The target is a CdiI immunity protein domain-containing protein from Catenuloplanes.

Target sequence: MDREEMRAHFTERLRTWREEIMTKPDWEAVRDFMGEFVHDWGGEDEFRAELHRAMRPDPWRMGYLLRSFEAFMADPPRDGTLAWLVEGYGNWGVDYGTDEKYIEILGYLLRILREEYAAVEAERQACG

Starting antibody Fv, numbered sequentially along each chain: VH: EVQLVESGGGLVQPGGSLRLSCAASGFSLKSYKIHWVRQAPGKGLEWVAGIISDDGTTYYADSVKGRFTISADTSKNTAYLQMNSLRAEDTAVYYCARGKGMNFRKIAYWGQGTLVTVSS VL: DIQMTQSPSSLSASVGDRVTITCRASQDISKKLAWYQQKPGKAPKLLISWTQFLESGVPSRFSGSGSGTDFTLTISSLQPEDFATYYCQQALSNPPTFGQGTKVEIK

Here is the predicted structure of the unmutated complex.
Amino acid sequence: MDREEMRAHFTERLRTWREEIMTKPDWEAVRDFMGEFVHDWGGEDEFRAELHRAMRPDPWRMGYLLRSFEAFMADPPRDGTLAWLVEGYGNWGVDYGTDEKYIEILGYLLRILREEYAAVEAERQACG
Amino acid sequence: EVQLVESGGGLVQPGGSLRLSCAASGFSLKSYKIHWVRQAPGKGLEWVAGIISDDGTTYYADSVKGRFTISADTSKNTAYLQMNSLRAEDTAVYYCARGKGMNFRKIAYWGQGTLVTVSS
Amino acid sequence: DIQMTQSPSSLSASVGDRVTITCRASQDISKKLAWYQQKPGKAPKLLISWTQFLESGVPSRFSGSGSGTDFTLTISSLQPEDFATYYCQQALSNPPTFGQGTKVEIK
């Protein structure tokens, strides 16, 4: 494989990786979000700081997460997925859990994610 | 790194008092529920007490209610178990433990334990 | 208080065996059930929460199942490091309560 073929291969790998992210089910994006940012919840201030740190180096990834989360919440499943996301991956215990309570928790988290994304975008535009 | 280190165990006579300490590091005590769980020699696990540090809510097993007091000093990042009117059946290894996330009754992090022996 | 009853109290098994331990709650606890492993002289280690959610770093040979009042911990192929005492714990309400333990011994 010559040098030009190697470059084409690496360029195709990068394109394929982004396509894979874009074709993942919305619930997988929410699952990964819960496992990364929510599983050891230390309060809203810490959560906002962690989101801000994650967004600054890669706003594309976090913007895509926000849109996937919003799409998921537009028609949340009622098949036990919400309980898995919240109590399992998010480690957020709910006494006598219902899908309505899980939607409420996810809605709260989505609101904060949206607020932090908007704040990072405003910082970028103000510097621009 | 989340760590919990108990201290203050030892030999005490029945009717006596002892204060256990739990020094926390790697996290802010004010953000998490702290538990004390004990294990008598050769026996199973028994939950003793819990505290939610941010609002000061405390909970106790019936076996220790009125005799034990759990507390926290967030400025020292340390929780305490004040044990009064000790009885022989309080003899156990006492573990300090922390919940994880918003799942307060899930006991994810444990200290090494400190032995309390109540004997005349 | 919610009482948790484990079965058996002890069992003997060989490396490679499939091991099952059961836990029964005195009332419906939904899926609010955790499993702990404890080796002599050591603190308990959380293995599984919410009936079936494996904690980080726990080998996939461990699994949990159940709902309501009846729960099972399964070790699909017992390893030398799995000889320990196992406890279930309900996480539905205060006080959190533990089963009496199941000691898994080498045959």

All structures and binding outcomes here are computer predictions, judged by how a model scores the interface, and none is measured.

## Trial 1: Two positions on each chain

Heavy Y32R/R98H together with light W50M/F53H is predicted to diminish binding sharply. In the starting design, heavy Tyr32 in CDR-H1 lies against the target's Asp40, Trp41 and Gly42 and hydrogen-bonds to the Asp40 backbone, while heavy Arg98 in CDR-H3 forms a salt bridge with Asp40. In CDR-L2, light Trp50 rests on target Ala83, Trp84 and Glu87, and light Phe53 on Trp84, Gly88 and Tyr89.

The variant cannot be placed reliably on the target, so its new contacts are unknown. Disturbing both patches at once probably costs too much, though no single replacement can be blamed. The starting design remains the baseline.

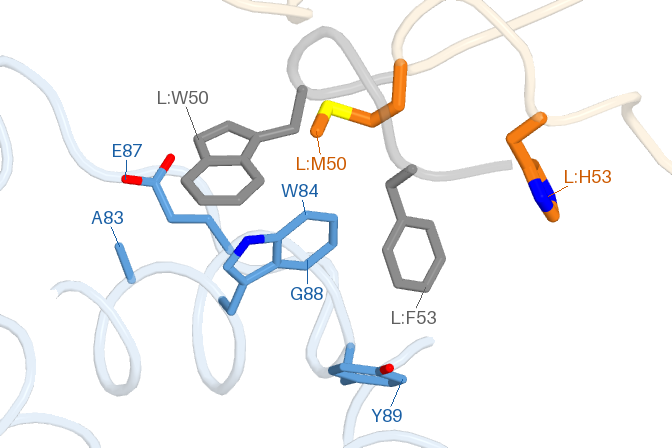
Light W50M/F53H beside target Ala83, Trp84, Glu87, Gly88 and Tyr89, with old side chains gray, new ones orange and target residues blue. Dashes in these pictures mark polar contacts in a single prediction; the text follows the consensus of the predictions, so the two can differ.

## Trial 2: Heavy 101 and light 50

With heavy G101L and light W50V, the modelled interface deteriorates greatly. The backbone of heavy Gly101 in CDR-H3 normally hydrogen-bonds to target Asp40, and a leucine may crowd that close approach. Valine, meanwhile, offers much less surface than tryptophan for covering the target helix around Trp84. Either could matter, but the model finds no dependable pose to tell them apart, and both are dropped.

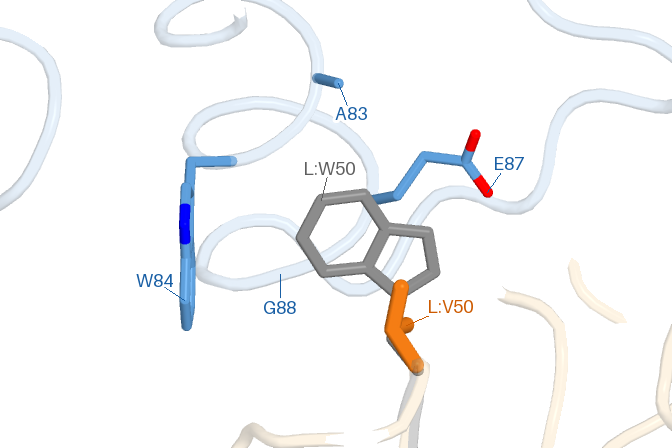
Light W50V, laid onto the baseline pose, near target Ala83, Trp84, Glu87 and Gly88.

## Trial 3: Four heavy-chain positions

Heavy S31N/Y32S/R98K/K100L is predicted to bind worse. Asn31 keeps the hydrogen bond that Ser31 makes to the backbone of target Gly42, but loses the packing there. Neither Ser32 nor Lys98 holds a stable contact with the target. Leu100 still meets target Asp40 and bonds through its backbone to Asn91, but gives up Lys100's contact with His39. Heavy Gly101 also loses its bond to Asp40.

The losses cluster around Asp40, which likely explains the decline. Lysine has arginine's charge, yet in this combination it does not reproduce the salt bridge. The baseline stays.

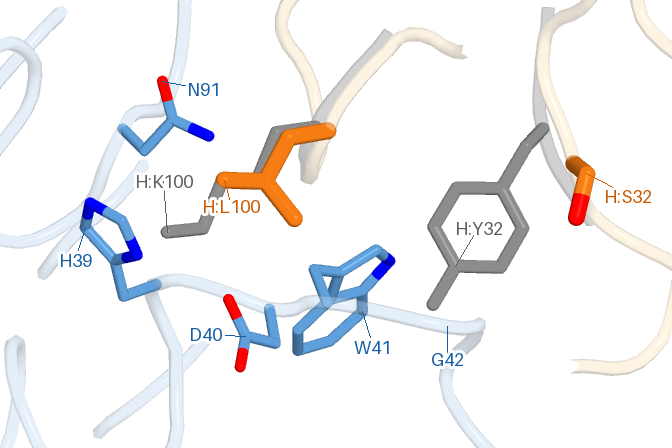
Heavy Y32S/K100L with target His39, Asp40, Trp41, Gly42 and Asn91.

## Trial 4: Heavy 103

Heavy N103D is predicted to boost binding. Asn103, in CDR-H3, packs against target Asn91 and hydrogen-bonds to it through both side chain and backbone. Asp103 keeps the backbone bond and now packs against Gly93. Nearby, heavy Lys106 gains a bond to the backbone of target Glu87, while heavy Lys100 loses its Asp40 packing and its Asn91 bond.

The new carboxylate sits close to the like-charged Glu87, which is usually unfavorable. A small rearrangement of the loop may compensate, but these mixed contacts do not clearly explain the gain. N103D enters the baseline.

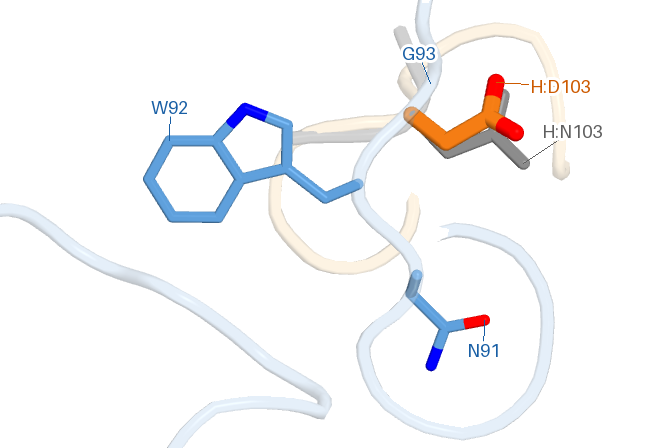
Heavy N103D next to target Asn91, Trp92 and Gly93.

## Trial 5: Light 53

Light F53Y makes the modelled interaction weaker. Tyrosine covers the same target residues as phenylalanine, Trp84, Gly88 and Tyr89, and light Trp50 even adds a contact with Gly88. The contacts therefore do not account for the loss. One possibility is that the added hydroxyl, which finds no hydrogen-bond partner on the target, is costly to bury. Phe53 is retained.

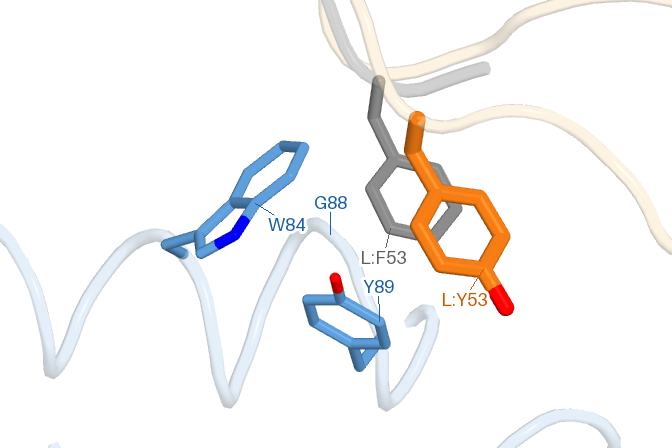
Light F53Y against target Trp84, Gly88 and Tyr89.

## Trial 6: Heavy 98

Heavy R98Y is far inferior by the score. The salt bridge to target Asp40 disappears, and the neutral tyrosine makes no lasting contact in its place. Heavy Tyr32 also loses its bond to the Asp40 backbone and its packing on Asp40 and Trp41. Heavy Lys100 recovers its earlier contacts and light Phe53 reaches target His39, but these do not make up the difference.

As a lone replacement, this gives direct evidence that Arg98 matters. It appears both to pair with the aspartate and to help keep Tyr32 seated, and it stays in the baseline.

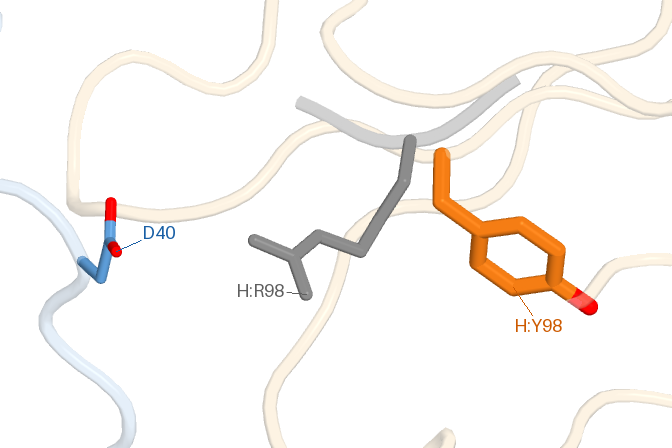
Heavy R98Y beside target Asp40.

## Trial 7: Three aromatics and a lysine

Combining heavy Y32V/Y109F with light K32Q/F53W is predicted to diminish binding severely. In the baseline, light Lys32 in CDR-L1 forms a salt bridge with target Glu87 and hydrogen-bonds to the Val94 backbone, whereas heavy Tyr109 only grazes Asp40. Glutamine cannot supply the lysine's charge, valine lacks Tyr32's ring and hydroxyl, and tryptophan adds bulk at light 53. No trustworthy pose emerges, so these remain possible causes, and the set is discarded.

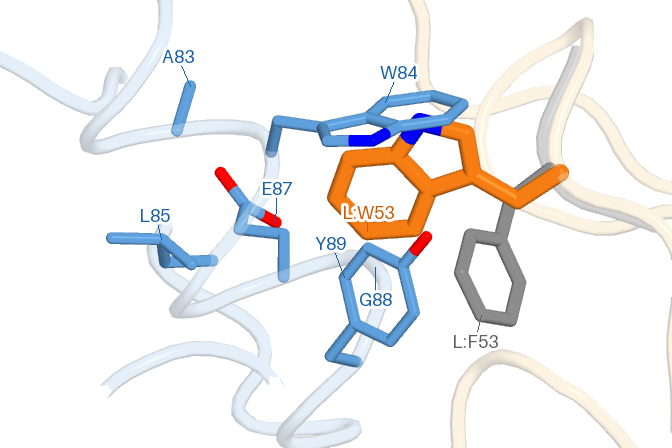
Light F53W, superimposed on the baseline pose, with target Ala83, Trp84, Leu85, Glu87, Gly88 and Tyr89.

## Trial 8: Leucine at light 53

Light F53L leaves predicted binding essentially unchanged. Leucine meets target Trp84, Gly88 and Tyr89 just as phenylalanine does. Around it, heavy Lys106 gains a bond to the Gly88 backbone, light Trp50 packs on Gly88, and light Lys31 reaches Trp84. This patch seems to accept a nonpolar side chain without needing an aromatic ring. The extra contacts bring no clear advantage, and the baseline keeps Phe53.

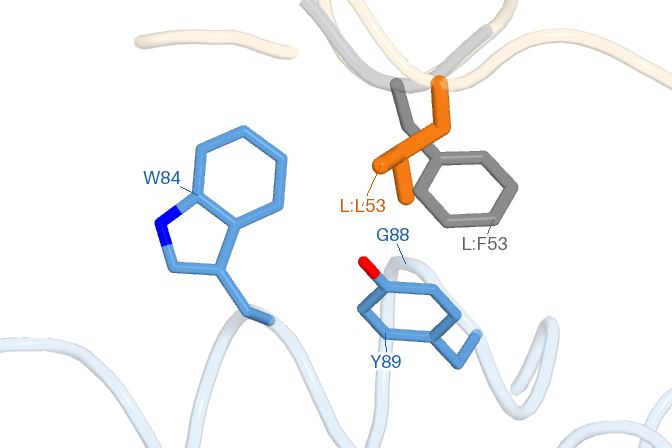
Light F53L against target Trp84, Gly88 and Tyr89.

## Trial 9: Heavy 32

The modelled interface deteriorates with heavy Y32M. Methionine only brushes target Trp41 and Gly42, losing the tyrosine's firm packing and its bond to the Asp40 backbone. Heavy Tyr109 picks up a hydrogen bond to Asp40, but this is not enough. A flexible nonpolar chain apparently cannot stand in for a flat ring tipped with a hydrogen-bond donor, so Tyr32 remains.

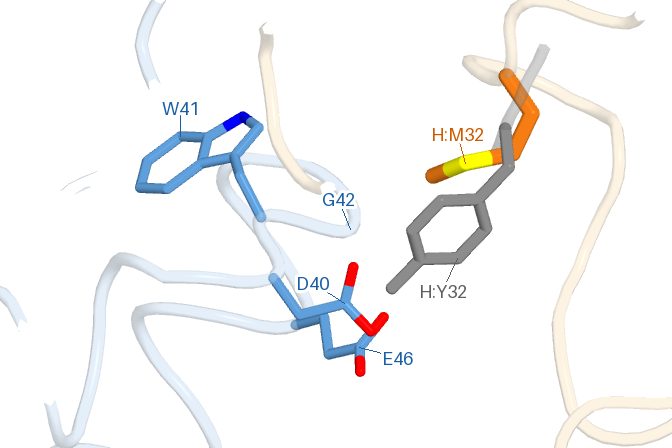
Heavy Y32M near target Asp40, Trp41, Gly42 and Glu46.

## Trial 10: Charges in CDR-H3

Heavy G99E/K100D/R105E/K106D is predicted to bind much worse. In the baseline, Gly99 lies at the edge of target Asp40, Lys100 packs on Asn91, Arg105 forms a salt bridge with Asp95, and Lys106 bonds to Asn91 and the Glu87 backbone.

The variant has no reliable pose. It brings four carboxylates toward a surface already bearing Asp40, Glu87 and Asp95, so repulsion is a likely cause, although the individual shares are unknown. None is carried forward.

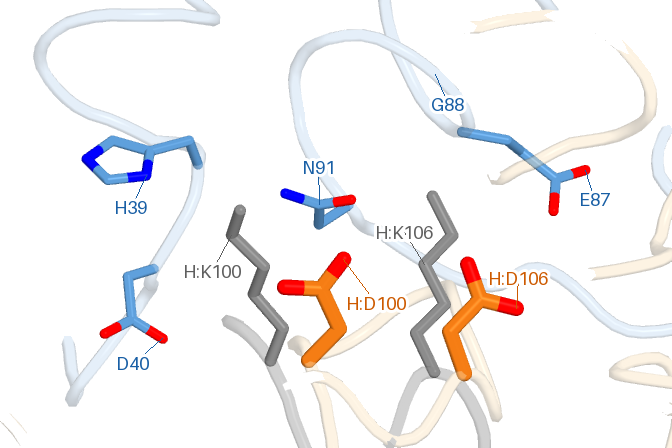
Heavy K100D/K106D, placed on the baseline pose, with target His39, Asp40, Glu87, Gly88 and Asn91.

## Trial 11: Light 49 and 53

With light S49T/F53I, the modelled interaction gets stronger. Ser49, a framework residue next to CDR-L2, has no persistent target contact, while threonine just reaches Gly88 and Asn91. Ile53 preserves the packing on target Trp84, Gly88 and Tyr89. Light Trp50 and heavy Lys106 also gain contacts with Gly88.

Those last two gains appeared with F53L too, without benefit, so they are unlikely to be the whole explanation. The two branched side chains may fit the helix more snugly, but neither is tested alone. Both join the baseline.

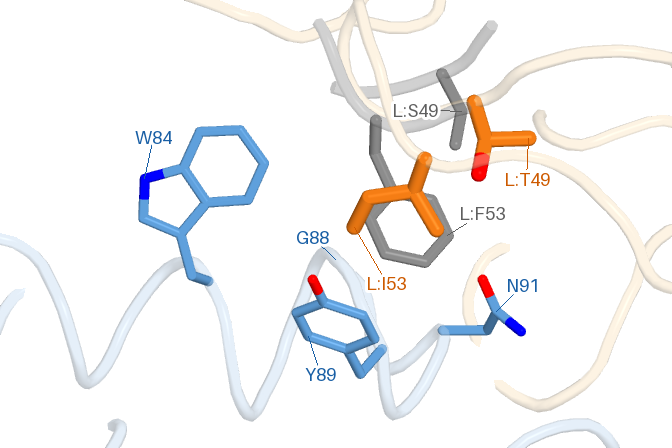
Light S49T/F53I with target Trp84, Gly88, Tyr89 and Asn91.

## Trial 12: Heavy 32 and light 53

Heavy Y32N paired with light I53Y is greatly inferior by the score. Asparagine is probably too short to reproduce Tyr32's contacts with target Asp40, Trp41 and Gly42, and tyrosine brings a hydroxyl back to the patch that Ile53 covers. The model cannot settle on a pose, but the result agrees with the separate losses in trials 5 and 9. The baseline holds.

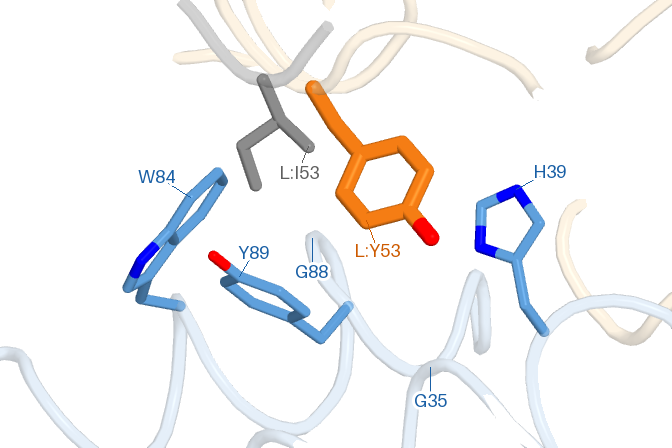
Light I53Y near target Gly35, His39, Trp84, Gly88 and Tyr89.

## Trial 13: CDR-H3, CDR-L1 and CDR-L3

Heavy D103N/K106L with light K32R/L92D is predicted to bind better. Restoring heavy Asn103 removes the negative charge near target Glu87 and keeps the backbone bond and packing with Asn91, though the Gly93 contact goes. Heavy Leu106 makes only glancing contact with Asn91, giving up the lysine's bonds to Glu87, Gly88 and Asn91. Light Arg32 maintains both the Glu87 salt bridge and the bond to the Val94 backbone. Light Asp92, like the leucine before it, hardly touches target Asp95.

Relief of repulsion, or better pairing by arginine, could contribute, but the contacts do not single out a cause. Since Asp103 helped earlier, its value may depend on its neighbors. All four replacements pass into the baseline.

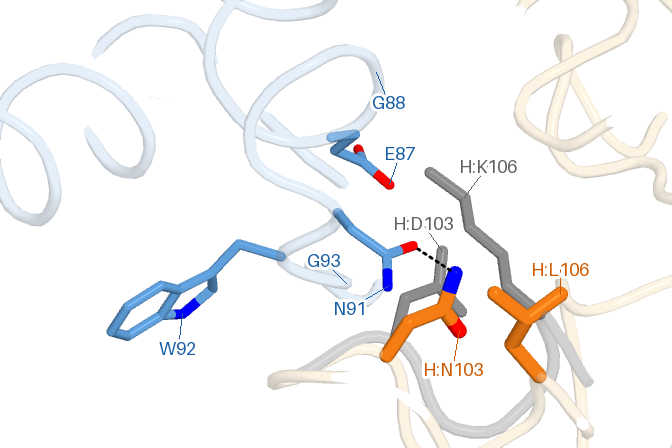
Heavy D103N/K106L with target Glu87, Gly88, Asn91, Trp92 and Gly93.

## Trial 14: CDR-H3 and light 52

Heavy G101W/M102R/L106Q plus light Q52L makes the modelled interaction far weaker. In the baseline, heavy Met102 packs against target Trp41 and Trp92, and its backbone bonds to those of Asn91 and Gly93. Light Gln52 rests on Trp84, and heavy Leu106 is peripheral.

No credible pose is found. Tryptophan may obstruct Gly101's approach to Asp40, and arginine places a charge where methionine meets two aromatic rings, but neither effect is isolated. The baseline is kept.

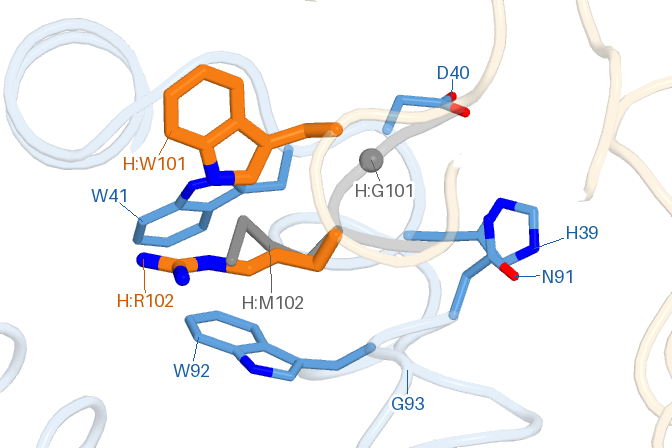
Heavy G101W/M102R among target His39, Asp40, Trp41, Asn91, Trp92 and Gly93.

## The resulting design

The best design comes from trial 13. It differs from the start by heavy K106L and light K32R/S49T/F53I/L92D, has a confidently modelled interface, and is predicted to bind far better.

Final sequence: VH: EVQLVESGGGLVQPGGSLRLSCAASGFSLKSYKIHWVRQAPGKGLEWVAGIISDDGTTYYADSVKGRFTISADTSKNTAYLQMNSLRAEDTAVYYCARGKGMNFRLIAYWGQGTLVTVSS VL: DIQMTQSPSSLSASVGDRVTITCRASQDISKRLAWYQQKPGKAPKLLITWTQILESGVPSRFSGSGSGTDFTLTISSLQPEDFATYYCQQADSNPPTFGQGTKVEIK

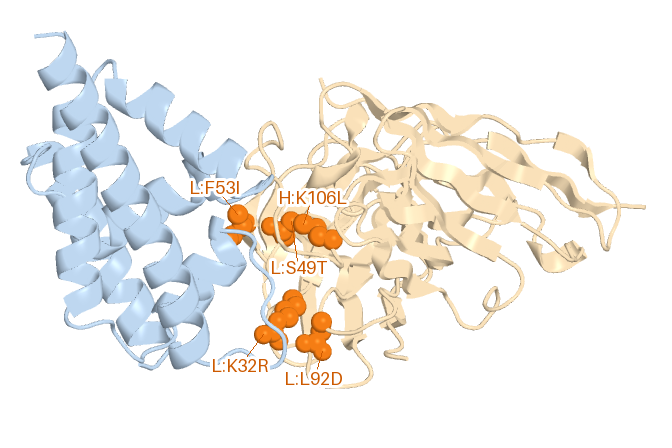
The whole final complex, with the target pale blue, the binder pale orange and side chains that differ from the start as orange spheres.

At the target's Asp40 loop, the predictions favor heavy Arg98 for its salt bridge and heavy Tyr32 for its ring and hydroxyl, each supported by a single replacement. Heavy Gly101 and Met102 also look worth keeping, one for its close backbone approach and the other for nonpolar packing on Trp41 and Trp92, although they are changed only in groups. Backbone bonds from heavy 102 and 103 hold the target's Asn91 loop.

On the helix around target Trp84, the favored design has a broad tryptophan at light 50 and a nonpolar residue at light 53, best as isoleucine alongside light Thr49. Positive side chains at light 32 and heavy 105 meet target Glu87 and Asp95. The predictions argue against tyrosine at light 53, against giving up the contacts around Asp40, and against loading CDR-H3 with acidic residues, even though a single aspartate at heavy 103 can be accommodated.